Biochemist: An arginine on one of the target's strands stands out at this site. The target is a PqqD family protein from Holdemanella: MKLKDNFITHMSNGEQILVDVSGEFSGLIRNNESAARIVDCLKTETSVSKIVEQLSLEYEASNEELESAVKTVIDKLRSVGAIDE

The starting antibody Fv is: VH: QVQLQQSGAELVRPGTSVKISCKASGYTFTKQYMGWVKQRPGHGLEWIGDIYPGDGRTNYNEKFKGKATLTADTSSSTAYMQLSSLTSEDSAVYFCATDNFELGYWGQGTTLTVSS VL: DIQMTQSSSSFSVSLGDRTTITCKASEDVYRVVAWFQQKPGNAPRLLISGGKKLQTGVPSRFSGSGSGKDYTLSITSLQTEDVATYYCQQYFDSPVTFGGGTKLEIK

This is the structural model for those sequences.
């Protein structure tokens, strides 16, 4: 899975702003630091397990906590059509 | 139905402070940003800043840092804006508004008059 | 800061006419633009978000378009209730900024 190419990100005042430049999704997503890190992992082809493995090197959360956070972010992105399966 | 009910008009003297309230209903208060906007007669709209009540993080327009302080009380679903060291330039209508910057729902406005 | 410029401060238009209100951003804002209607004594009303998404309850005679730096609000078949001041807003980057407003009047 991967973030679709028409979804771009930029940092603004400590938040990651995610927008759809195609205009099919007309809202925006504001991500805190941890959600932004997960979205950044999705800029290349990956999986939930690969993202959890990467985050386990960076965070002191359990794998269960990381998996839950990753799935929450991915579910939000799917709900707005941002994921290329 | 989303509703934002602001506190009533204020007539205050220069150099004082005022706290304007915005009580929210009809949505999950902790999951939406609350923004604040200033409008003076004959002037446009100025974004002051916002707060995310879920974690209390704030984002201020640099122009309003030191002037405005944004807080939220999640137990009462009420956002607050305190304006300090008031001058005649602070006389305006102030609005609270929700949604991800696009300001989808607005309060009725609170008129502040700073009389010298 | 991204500046939003509405070049016309007012128009006089006839009922039933088509009119457009323009807004120019100082930088690309990727359609992250909203349009508001405000009548005297009222809060602004969101009409359009994301450059083109018509909000619930807003008449279909309103439409938004544009990309990059250049955005428009169009009103077809102007009605008396459309007499108001119209503001554009970018919400791509903080601080959120508004255009100076365009007042529509009836001839």

Structural biologist: That is R30, which forms a salt bridge with VH D50. Numbering is sequential along each chain, and residues without VH or VL belong to the target. All structures and binding effects here are computed, not measured.

Biochemist: What does VH N59P do in CDR-H2?

Structural biologist: Predicted binding is improved. Proline loses asparagine's hydrogen bond to N13 but still rests against it, while VL S94 gains a bond to N13. The ring may also steady the loop. This becomes the working design.

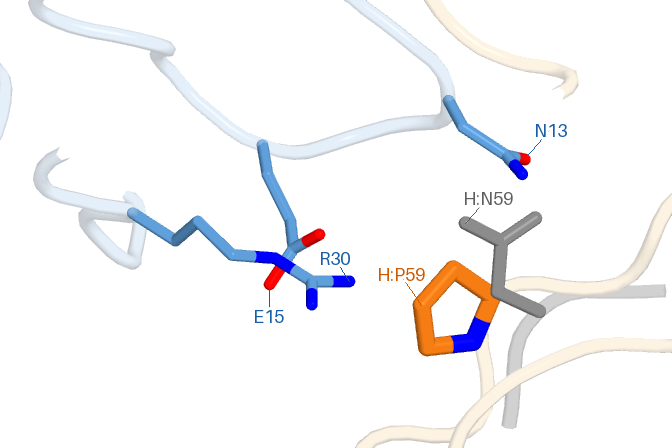
VH N59P near N13, E15 and R30, with the old side chain gray, the new one orange and target residues blue. The close-ups each come from a single predicted structure, whose polar contacts are dashed; the text follows the consensus of the predictions, so the two can differ.

Biochemist: And VH Y33Q with VL Y30F and VL G50H?

Structural biologist: The variant is predicted to bind more weakly. Glutamine gives up tyrosine's contacts with E15 and R30, and phenylalanine keeps I8 but loses V21. Histidine bonds to the backbone of S26 and G27, but VL Y91 and VL F92 lose hydrogen bonds, so the gain may come at its neighbors' expense.

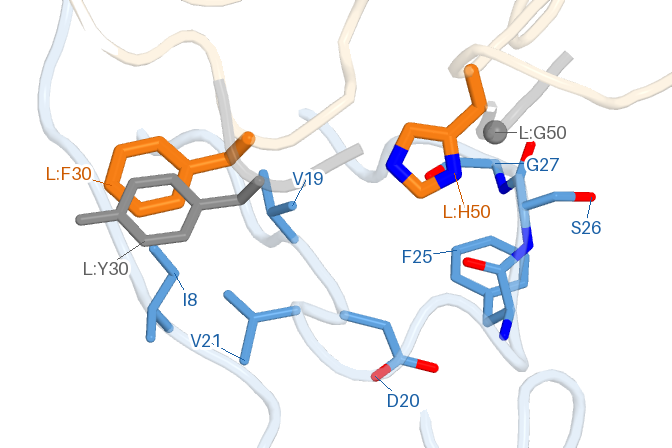
VL G50H and VL Y30F near I8, V21, S26 and G27.

Biochemist: What about VH R57G, VL S49G and VL S94N?

Structural biologist: They are computed to be strongly unfavorable, leaving no reliable pose. VH R57 normally pairs with E15, and VL S94 bonds to S12 and N13. Disturbing either could matter; VL S49 only grazes S26.

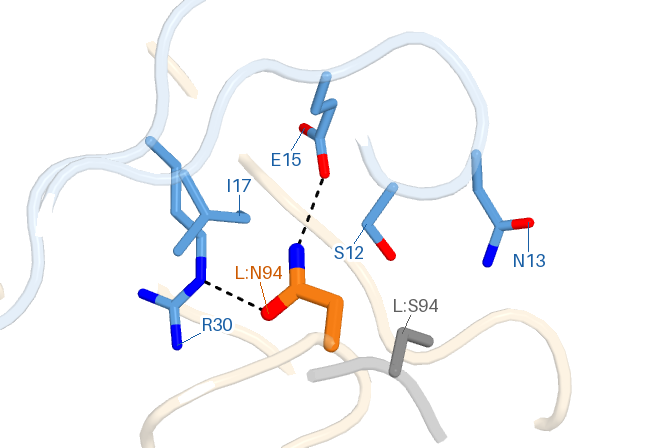
VL S94N near S12, N13 and E15.

Biochemist: Suppose we combine VL S49N, VL F92N and VL D93E?

Structural biologist: Predicted binding is greatly reduced, and the binder cannot be placed confidently. Asparagine may poorly replace the VL F92 ring against H10 and V19, and glutamate may overshoot the bond VL D93 makes to S12.

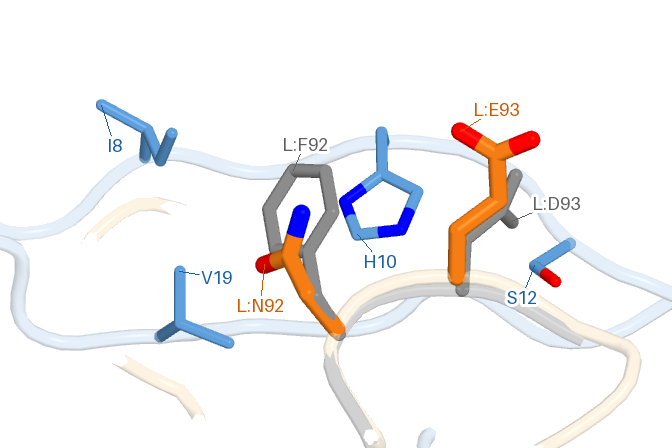
VL F92N and VL D93E laid onto the earlier design's pose, near H10, S12 and V19.

Biochemist: How do VH T58I, VH N100D and VH E102D fare?

Structural biologist: This variant is predicted to bind more tightly and becomes the working design. The contacts hardly explain why: VH I58 has no steady partner, VH D100 only brushes L28 and R30, and VH D102 loses the bond to S26. Negative charge near R30 might help.

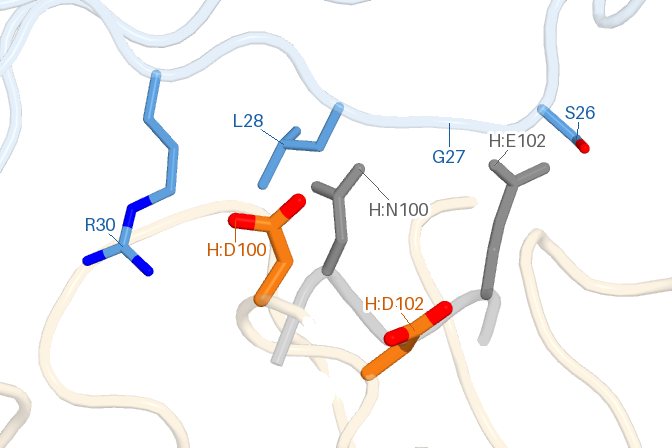
VH N100D and VH E102D near S26, L28 and R30.

Biochemist: And VL F92Y in CDR-L3?

Structural biologist: Predicted binding is essentially unchanged. The ring still covers H10 and V19, and an extra hydrogen bond to H10 brings no evident benefit. Phenylalanine stays.

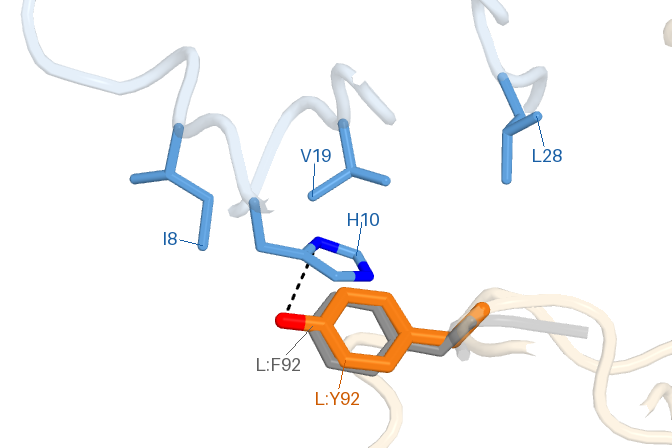
VL F92Y near H10 and V19.

Biochemist: What happens with VH P59N, VH D100N and VH F101G?

Structural biologist: The combination is computed to be unfavorable. Glycine removes a ring lying against L28 and R30, and VH N59 only skims N13. VH N100 gains a backbone bond to L28, apparently too little to compensate.

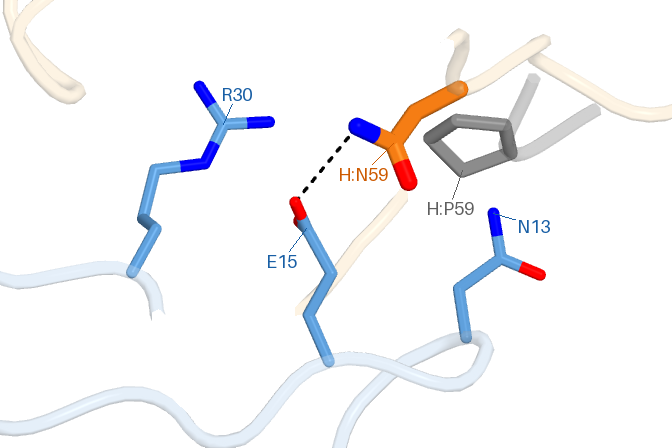
VH P59N near N13, E15 and R30.

Biochemist: Take VH D50A, VH D100N and VL S94G.

Structural biologist: Predicted binding is sharply reduced, with no dependable pose. Alanine cannot form the salt bridge to R30, and glycine lacks serine's side chain beside N13. Both are plausible causes.

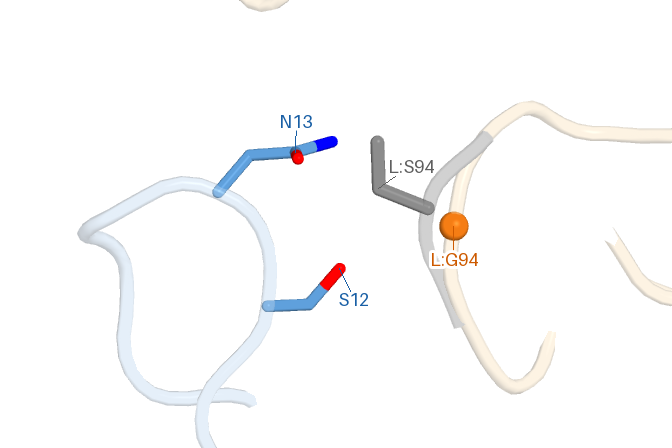
VL S94G near S12 and N13.

Biochemist: What of VH D99G, VH D100R and VL S94T?

Structural biologist: That variant is predicted to bind much more weakly. Threonine bonds to S12 but lets go of N13, and arginine brings positive charge near R30. VH D99 has no steady target contact, though replacing it could reshape CDR-H3.

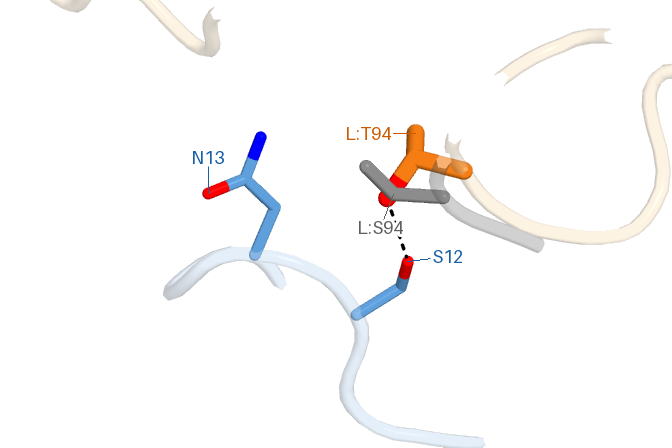
VL S94T near S12 and N13.

Biochemist: And VH F101Y, VH D102P and VL V96F?

Structural biologist: Predicted binding is greatly improved, making this the working design. VL F96 reaches I17 and R30, where valine had no steady contact, plausibly filling a gap. VH Y101 keeps L28 but leaves R30, and VH P102 grazes S26 and G27. VL S49 also gains a bond to S26, and VL Y91 settles against G27. The credit belongs to the set.

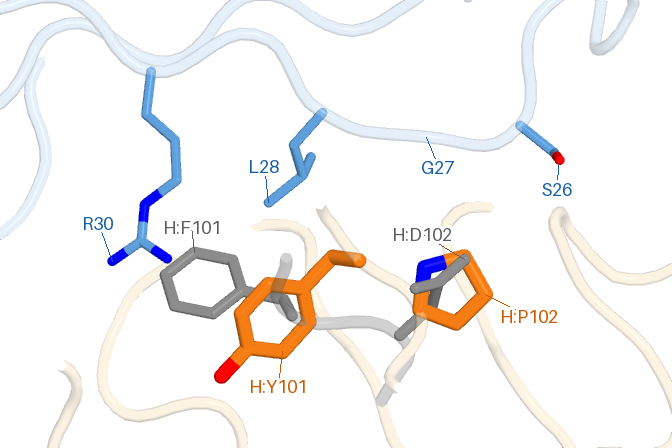
VH F101Y and VH D102P near S26, G27, L28 and R30, with the old binder laid onto the new pose.

Biochemist: How about VH P102M, VL K53N and VL D93E?

Structural biologist: Together they are computed to be highly unfavorable. Glutamate loses the S12 bond, and VH Y101 shifts from L28 to F25 and V80, perhaps because proline no longer restrains its loop. VL N53 gains a bond to the G23 backbone, seemingly not enough.

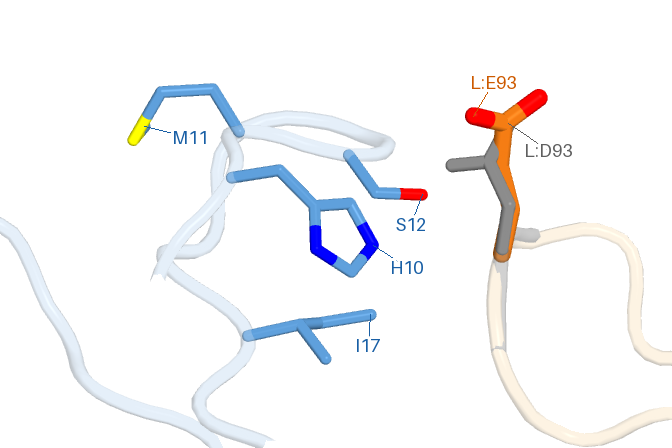
VL D93E near H10, S12 and I17.

Biochemist: What does VL Y30L do in CDR-L1?

Structural biologist: Predicted binding stays about the same. Leucine only brushes I8 and V21, suggesting that tyrosine's closer packing adds little. The working design keeps tyrosine.

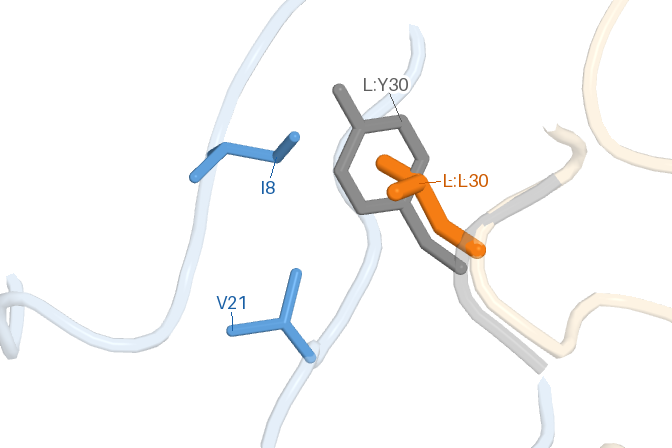
VL Y30L near I8 and V21.

Biochemist: And VH P59N, VH Y101G and VL F96V?

Structural biologist: Much weaker binding is predicted. The rings against L28, I17 and R30 are gone, and VH N59 trades proline's packing on N13 and E15 for a bond to E15. Lost packing is the likely cost.

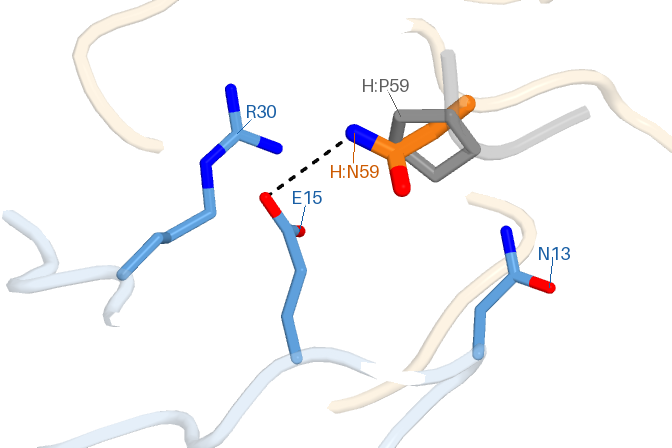
VH P59N near N13, E15 and R30.

Biochemist: Consider VH D50N, VL Y30I and VL S49D.

Structural biologist: Predicted binding is greatly reduced. Asparagine resembles aspartate in shape but is neutral, so the R30 salt bridge disappears, probably a major loss. VL D49 also drops the S26 bond, and VL I30 keeps V21 but not I8.

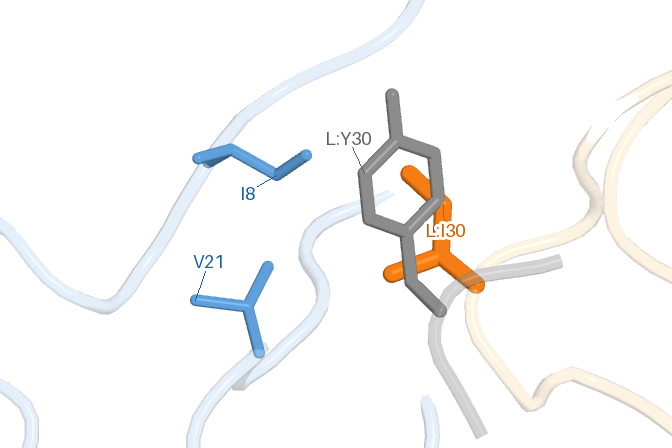
VL Y30I near I8 and V21.

Biochemist: What about VL Y91Q alone?

Structural biologist: It is predicted to bind far more weakly. Tyrosine lies across S26, G27 and L28 and bonds to the S26 backbone, whereas glutamine merely grazes L28. This loop seems to need a broad ring, possibly with its hydroxyl.

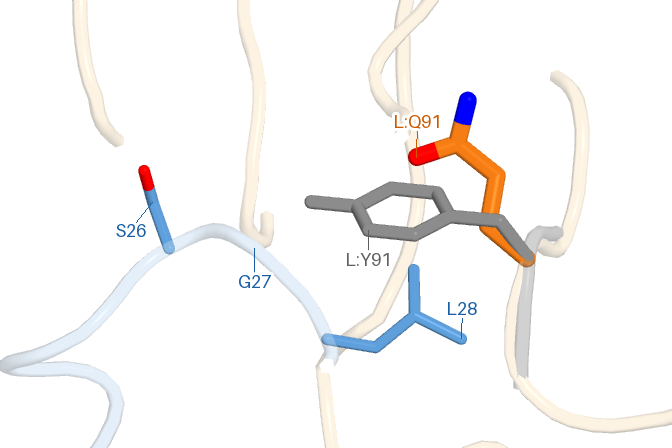
VL Y91Q near S26, G27 and L28.

Biochemist: And VH Y33L, VL Y30K and VL F92W?

Structural biologist: Predicted binding is roughly unchanged, so the working design stands. Leucine keeps R30 but loses E15, while VH Y52 gains bonds to both. Lysine retains only I8, and tryptophan spreads over I8, H10, I17 and V19. Gains and losses may cancel.

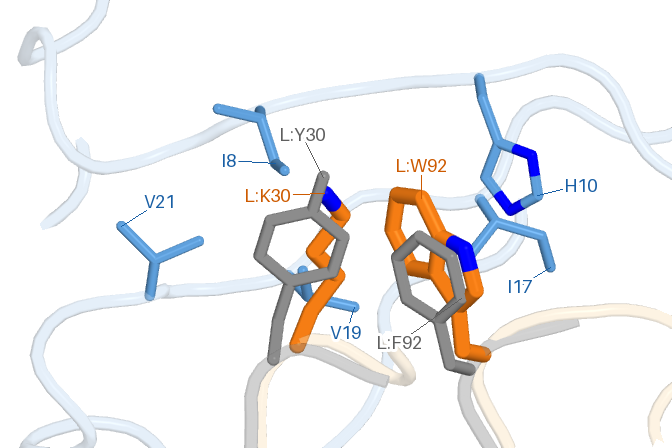
VL F92W and VL Y30K near I8, H10, I17, V19 and V21.

Biochemist: How do VL Y91F, VL D93W and VL F96T fare?

Structural biologist: They are computed to be strongly unfavorable. Without the hydroxyl, VL F91 loses the S26 bond and holds only L28. Tryptophan swaps the S12 bond for packing on H10, and threonine abandons I17 and R30. Any of these could contribute.

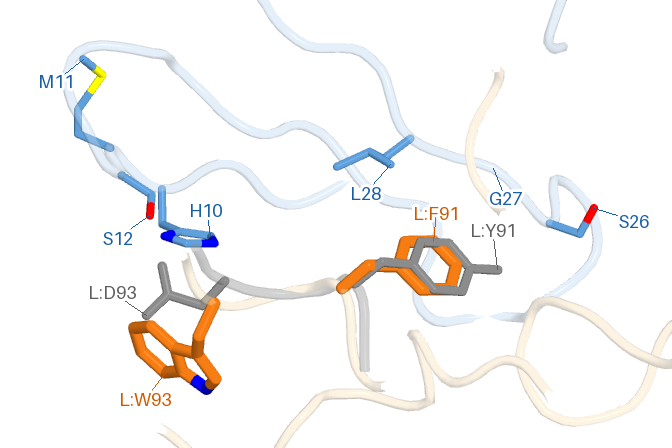
VL Y91F and VL D93W near H10, S12, S26 and L28.

Biochemist: Which design comes out best?

Structural biologist: The one carrying VH T58I, VH N59P, VH N100D, VH F101Y, VH E102P and VL V96F. It is predicted to bind far more tightly than the start, with a confidently modelled interface: VH: QVQLQQSGAELVRPGTSVKISCKASGYTFTKQYMGWVKQRPGHGLEWIGDIYPGDGRIPYNEKFKGKATLTADTSSSTAYMQLSSLTSEDSAVYFCATDDYPLGYWGQGTTLTVSS VL: DIQMTQSSSSFSVSLGDRTTITCKASEDVYRVVAWFQQKPGNAPRLLISGGKKLQTGVPSRFSGSGSGKDYTLSITSLQTEDVATYYCQQYFDSPFTFGGGTKLEIK

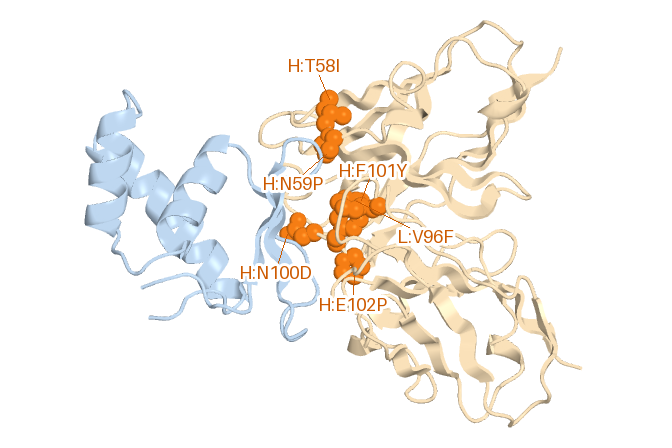
The final complex, with the target pale blue, the binder pale orange and side chains that differ from the start as orange spheres.

Biochemist: So what does this target want?

Structural biologist: The predictions favor aromatic packing flanked by complementary charges. The rings are VL Y91 across S26 to L28, VL F96 against I17 and R30, VH Y101 on L28, and VL F92 on H10 and V19, where tyrosine also serves. VH D50 pairs with R30, VH R57 with E15 and, in the final model, VH D100 with K76. Around S12 and N13, they favor short polar side chains at VL D93 and VL S94, along with VH P59. VL Y30 is more forgiving.

They disfavor stripping those rings, neutralizing VH D50, enlarging VL D93 or replacing VL S94. Most of that evidence comes from combined substitutions; only VH N59P and VL Y91Q shift predicted binding when tried alone.